The site to be covered on this HTH iclR-type domain-containing protein, from unclassified Candidatus Rokubacteria, is chemically mixed. Tryptophans and aliphatic side chains lie among acidic residues and serines, so a binder has to bury nonpolar surface without stranding the polar groups beside it. Every structure and outcome described here is computed, and none comes from a laboratory measurement.

Target sequence: MDDWWGEVEREVLACLEGRRAVPVSDVAKRLGVSESAAASLLALLAGEGKVRICAVERPTSAARRPE

Starting binder sequence: SRQARRLARRFRRHARRMFRRLAAVFAKHGVPPSIQIRMLRRMQAIGEEVVELYRRGELTEEAVRRHERAMERVIDDLLAML

In silico complex, binder last:
């Protein structure tokens, strides 16, 4: 598919290749965007069945505010 | 057709630029996740419309220009909310 969204999806899926789970920070780094933007993108892809959200955790250094 | 393929590539390049701009606005202004998801869904939907026109053999330069402007409006609308 030549669609721009499809390119983004492929870049995300490439992050996942050969791994069961990756941190959001790896996706953000691959796409050149903030972790907040990467998280929102992943939520959309999860809603489409393209990825699965495996885990969440408390921040280790400080409480994070909801975005 | 060769022209349709060129038009699809043109739109894809523009859309990727707009996606990066949108993500930069999200970071700069601390945009809430619910608003981020709404804006991303709008950009995704615009891309789906272009793909559909391409598949039907109906993708014209005018259609690409309309959809390029629609991508830009997503960013303008977000900035107007801030």
């Amino acid at each position: 598919m030549d669609d721009w969204w499809g390119e983004v999806e492929r870049e995300v899926l490439a992050c996942l290749e050969g791994r069961r789970a990756v941190p959001v920070s790896d996706v953000a780094k691959r796409l050149g965007v903030s972790e907040s933007a990467a998280a929102s993108l992943l939520a959309l892809l999860a809603g489409e069945g393209k990825v699965r959200i495996c885990a969440v955790e408390r921040p280790t250094s400080a409480a994070r505010r909801p975005e | 057709s060769r022209q349709a393929r060129r038009l699809a590539r043109r739109f894809r390049r523009h859309a990727r630029r707009m996606f990066r701009r949108l993500a930069a606005v999200f970071a700069k202004h601390g945009v809430p996740p619910s608003i981020q998801i709404r804006m991303l869904r709008r950009m995704q939907a615009i891309g789906e419309e272009v793909v559909e026109l391409y598949r039907r053999g109906e993708l014209t330069e005018e259609a690409v220009r309309r959809h390029e402007r629609a991508m830009e409006r997503v960013i303008d609308d977000l900035l107007a909310m801030l």

The binder is an 82-residue helical minibinder that meets the target mainly through its first and second helices. Each variant makes a substitution in the running best, initially the starting design, and is compared with it.

## Variant 1: F19G

With F19G, in the binder's first helix, the modelled interface deteriorates sharply. F19 lies against target W4 and V8, whereas the glycine variant cannot be placed on the target with confidence. Glycine removes a large nonpolar surface and also favors helices poorly, so either effect could be responsible. The starting design remains the running best.

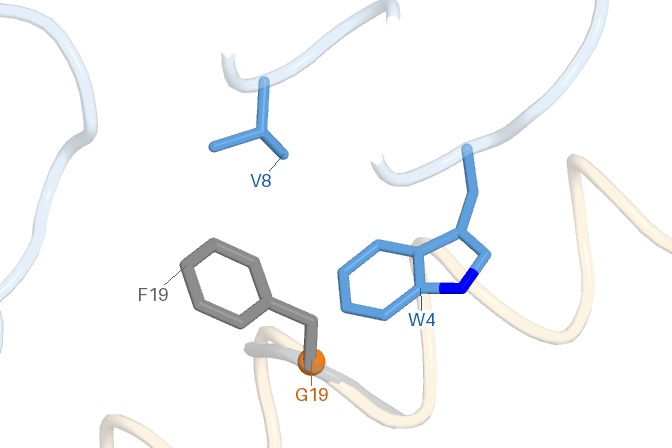
F19G laid onto the earlier design's pose near target W4 and V8, with the old side chain in gray, the new residue in orange and target residues in blue. Throughout, dashed lines are the polar contacts of just the one model drawn; only those that persist from model to model count as bonds in the text.

## Variant 2: A23S

A23S, a turn further along the same helix, makes the modelled interaction stronger. Alanine only rests against V33 in a target loop. Serine keeps that contact and adds hydrogen bonds to the backbone and side chain of target S34. The likely advantage is that a small hydroxyl reaches the loop's polar groups while taking up little extra room. A23S is carried forward in the new running best.

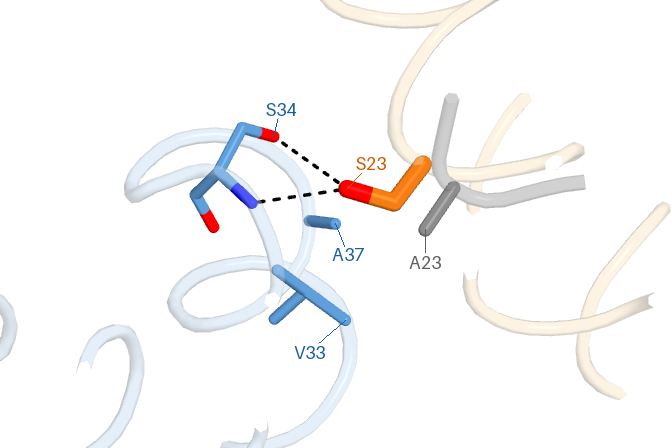
A23S beside target V33, S34 and A37.

## Variant 3: R16G

The modelled interaction becomes much weaker with R16G. In the first helix, R16 lies along target W4 and V8 and forms salt bridges with target E7 and E11; glycine makes no consistent contact. The backbone hydrogen bond from binder M43 to target W4 also disappears. Binder L40 gains a contact with target L41, and binder Q44 a hydrogen bond to target E48, but these do not compensate. Arginine appears to suit this spot because its hydrocarbon stem covers nonpolar surface while its charged tip meets the glutamates. R16 is retained.

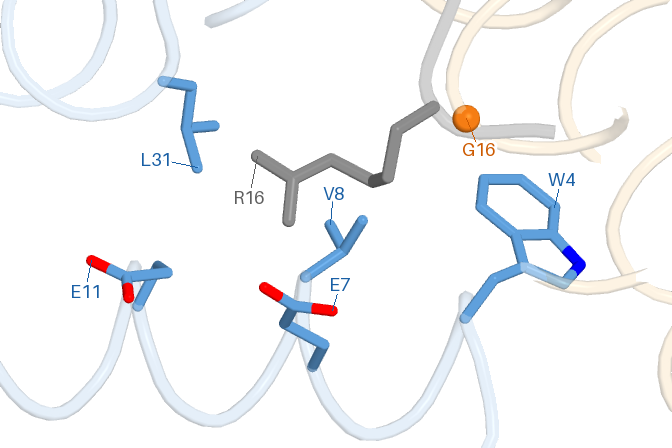
R16G with target W4, E7, V8, E11 and L31.

## Variant 4: F26E

F26E, late in the first helix, weakens the modelled interaction. The phenylalanine ring sits against target A37, and glutamate exchanges that contact for hydrogen bonds to target S34 and S36. These bonds may not repay the lost nonpolar cover and the cost of drawing a carboxylate partly out of water. The running best keeps F26.

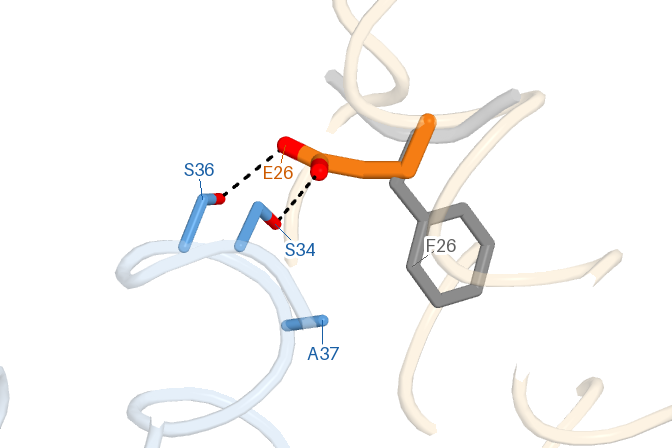
F26E near target S34, S36 and A37.

## Variant 5: Q44L

When Q44L is introduced in the second helix, the modelled interface deteriorates severely. Q44 contacts target W5, but with leucine no reliable arrangement of the complex emerges. A nonpolar residue might seem a natural partner for tryptophan, yet target E48 is also close by. The position may therefore need a polar end, although there are no trustworthy new contacts to confirm this. The substitution is dropped.

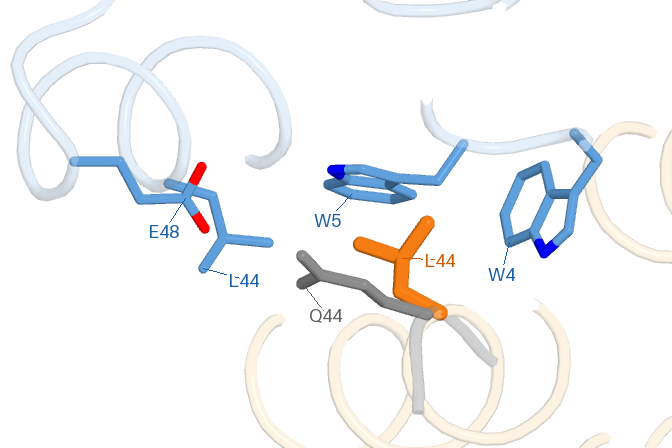
Q44L laid onto the earlier design's pose, with target W4, W5, L44 and E48.

## Variant 6: F19M

F19M leaves the modelled interaction far weaker. In the running best, the F19 ring touches target V33 as well as W4 and V8, whereas the methionine variant has no dependable binding mode. Methionine is nonpolar and comfortable in helices, so those properties alone are insufficient. Taken with the glycine result, this suggests that the position depends on the breadth and rigidity of the ring. F19 stays.

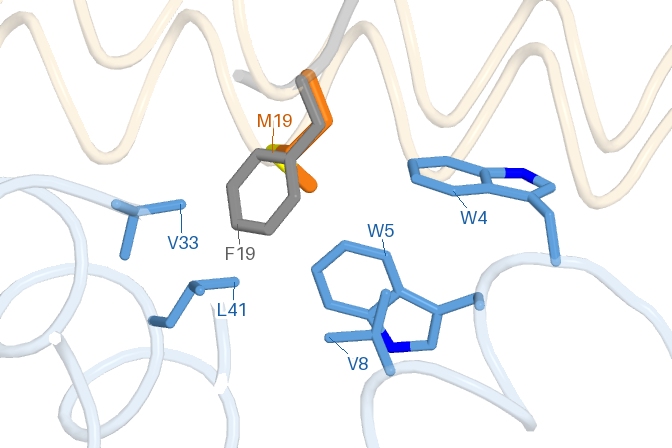
F19M among target W4, W5, V8, V33 and L41.

## Variant 7: R12L

A large deterioration of the modelled interface follows R12L, in the first helix. R12 lies across target D2, D3 and W4. Leucine keeps D3 and W4 but loses D2, while binder A8 picks up a contact with target M1. The change in contacts is modest for so large an effect. One plausible contribution is the removal of a positive charge beside the target's acidic N-terminal stretch. The variant is set aside.

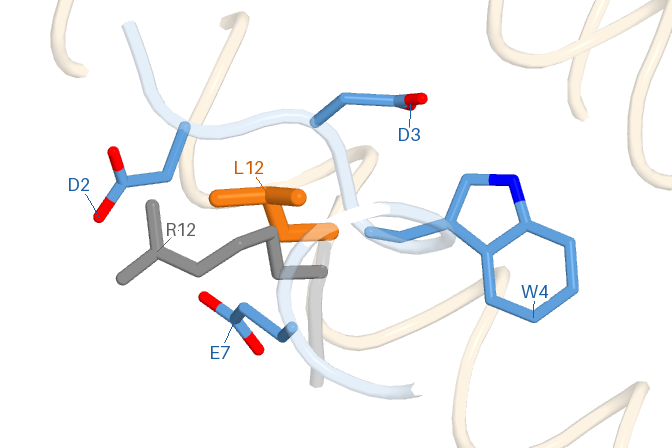
R12L with target D2, D3, W4 and E7.

## Variant 8: Y54F

Y54F, in the second helix, leaves the modelled interface essentially unchanged. Tyrosine has no persistent target contact in the running best, and phenylalanine settles against target M1. That residue is at the end of the chain and may be too mobile to offer much, while the tyrosine hydroxyl seems to matter little. The running best keeps Y54.

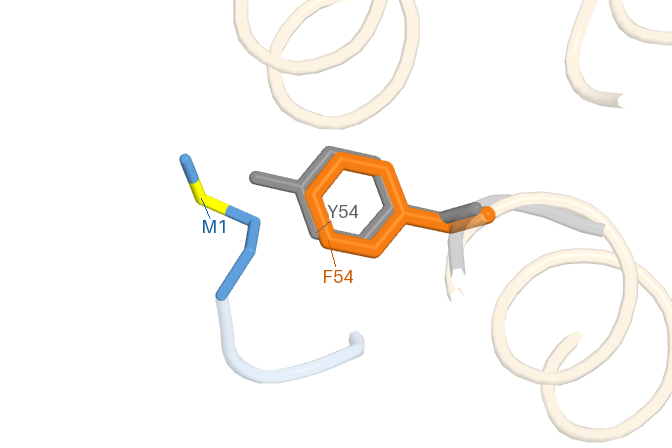
Y54F next to target M1.

## Variant 9: Q36N

The modelled interaction gets weaker with Q36N, early in the second helix. Q36 hydrogen-bonds to target S36 and S40 and also nestles against S40. Asparagine preserves only the hydrogen bond to S40. It carries the same amide on a side chain one methylene shorter, which points to reach as the property needed to span both serines. Q36 is kept.

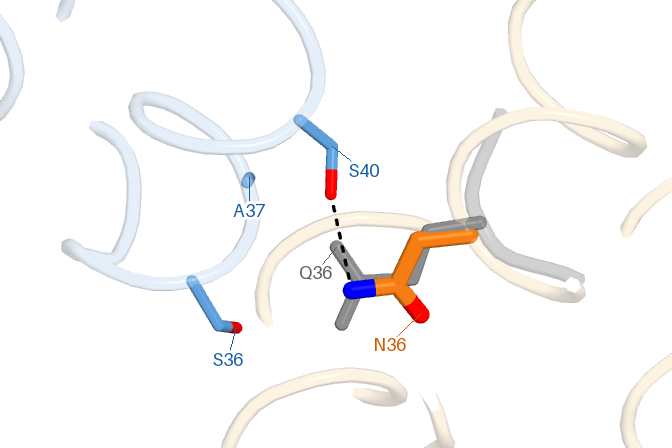
Q36N facing target S36, A37 and S40.

## Variant 10: R20F

R20F, in the first helix, causes the modelled interface to deteriorate greatly. Arginine merely grazes target L31, G32 and V33, whereas phenylalanine makes a definite contact with V33. Binder A8 gains target M1, but binder R16 loses its contact with target V8. The ring may displace this important neighbor, and the lost charge may also matter against an acidic target. The substitution is not carried forward.

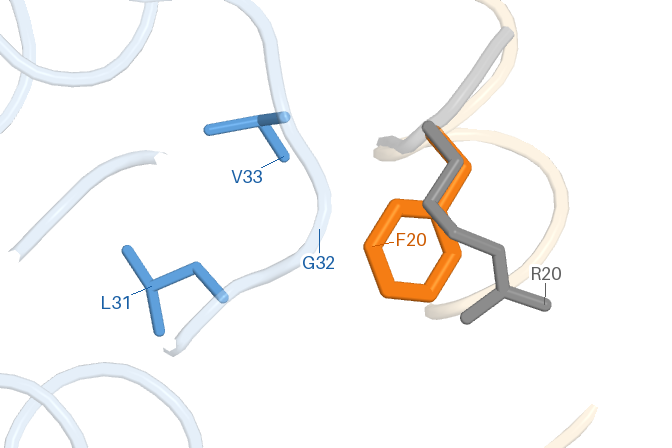
R20F beside target L31, G32 and V33.

## Variant 11: M43A

With M43A, in the second helix, the strength of the modelled interaction is about the same. Alanine, like methionine, touches target W4 and hydrogen-bonds to it through the binder's backbone; binder A8 also gains a contact with target M1. Position 43 thus seems to contribute through the placement of its main chain, with little need for the long side chain. The running best still carries M43.

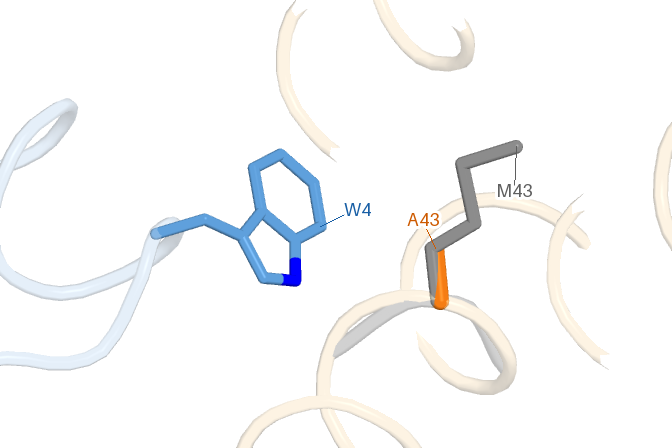
M43A against target W4.

## Variant 12: R12Y

R12Y makes the modelled interaction weaker, although the drop is smaller than with leucine. Tyrosine keeps arginine's contacts with target D2, D3 and W4, extends to M1 and E7, and hydrogen-bonds to the backbone of D2 and D3. However, binder E48 now lies close to target D3, bringing negative charges together. Both replacements at position 12 remove the positive charge, which suggests that broader contact cannot fully substitute for it in this acidic patch. R12 remains in place.

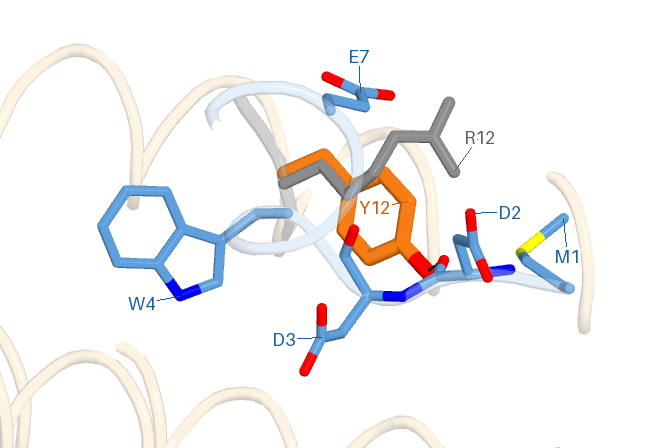
R12Y with target M1, D2, D3, W4 and E7.

## Variant 13: Q44R

The modelled interface improves with Q44R. Arginine maintains glutamine's contact with target W5 and adds a salt bridge to target E48. It also approaches the positively charged target K50, a potential repulsion that the salt bridge apparently outweighs. As at position 16, a long stem can lie against tryptophan while the tip pairs with glutamate, an option that leucine lacks. Q44R joins A23S in the new running best.

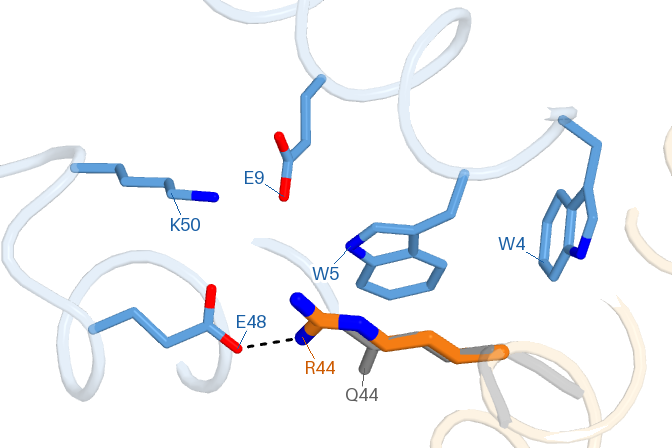
Q44R with target W4, W5, E9, E48 and K50.

## Variant 14: F11I

F11I, in the first helix, produces a much weaker modelled interaction. Both phenylalanine and isoleucine only brush target W4, so direct contact does not explain the result. The changes appear elsewhere: binder R12 loses target D3 and W4, and binder R16 loses W4, while binder I37 gains target S40. F11 may help to hold the helix in a position that presents both arginines, a role for which the smaller, beta-branched isoleucine is less suited. F11 is retained.

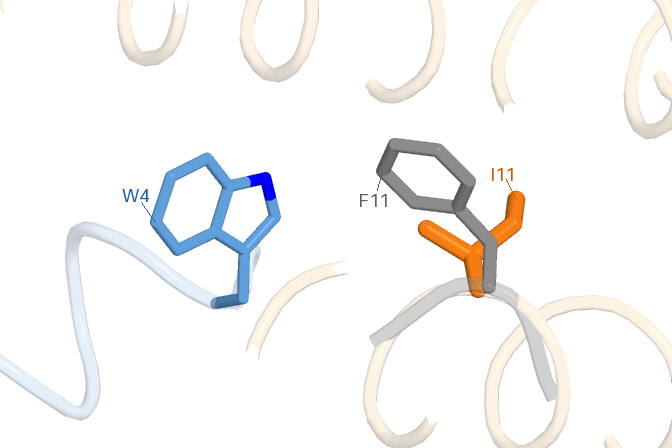
F11I near target W4.

## Variant 15: R44F

With R44F, the modelled interface deteriorates drastically. R44 contacts target W5 and pairs with target E48 near K50, but the phenylalanine variant yields no credible placement on the target. Leucine and phenylalanine both fare badly here, whereas glutamine is workable and arginine does better. The series suggests a need for a flexible side chain with a polar tip, preferably a positive one. The running best keeps R44.

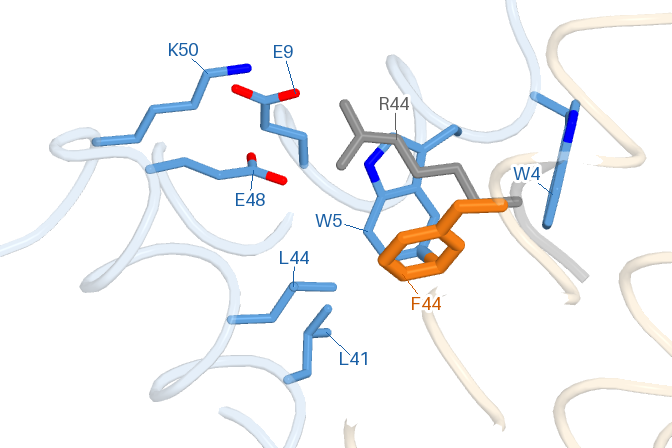
R44F surrounded by target W4, W5, E9, L41, L44, E48 and K50.

## Variant 16: S23P

S23P weakens the modelled interaction substantially. Serine hydrogen-bonds to target S34 through both side chain and backbone, whereas proline keeps only the contact with target V33. Neighboring binder residues shift too: R16 loses target V8, F19 loses V33 and F26 loses A37, while F19 gains L41 and I37 gains S40. Proline has neither a hydroxyl nor a backbone NH, and it probably distorts the first helix, which would explain why it loses contacts that alanine supports. S23 stays.

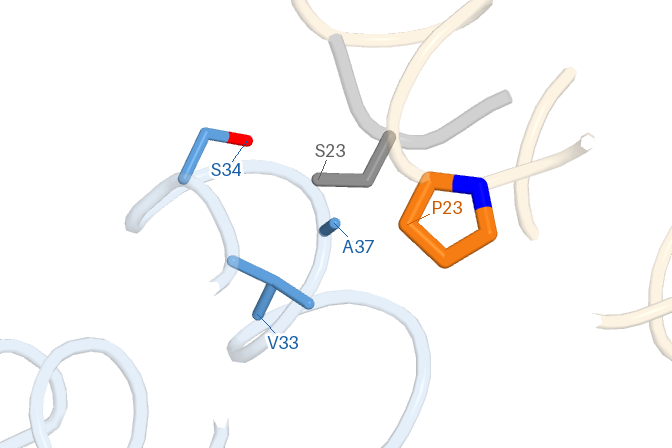
S23P beside target V33, S34 and A37.

## The resulting design

The best design overall is A23S/Q44R. Its modelled interaction is far stronger than that of the starting design, and its interface is predicted with confidence.

Final binder sequence: SRQARRLARRFRRHARRMFRRLSAVFAKHGVPPSIQIRMLRRMRAIGEEVVELYRRGELTEEAVRRHERAMERVIDDLLAML

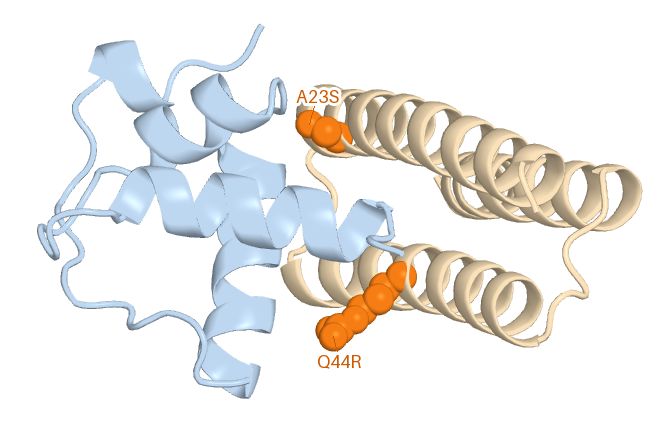
The whole final complex, with the target in pale blue, the binder in pale orange and the A23S/Q44R side chains as orange spheres.

## What the target asks of a binder

The predictions favor a binder that encloses target W4 and V8, with phenylalanine at binder position 19 and arginines at 12 and 16 reaching the surrounding acidic residues. They also favor arginine at 44, where it covers target W5 and pairs with target E48. Along the serine-rich stretch, the preferred binder residues are serine at 23 for target S34, glutamine at 36 for target S36 and S40, and phenylalanine at 26 over target A37. Binder I37 and L40 cover target L44, although neither is varied here.

Binder F11 and R20 appear worth preserving despite their limited direct contact, while positions 43 and 54 tolerate the substitutions tried. The predictions disfavor replacing the interface arginines with uncharged residues, removing the rings at 11, 19 or 26, shortening the amide side chain at 36, and placing glycine or proline in the contact face of the first helix.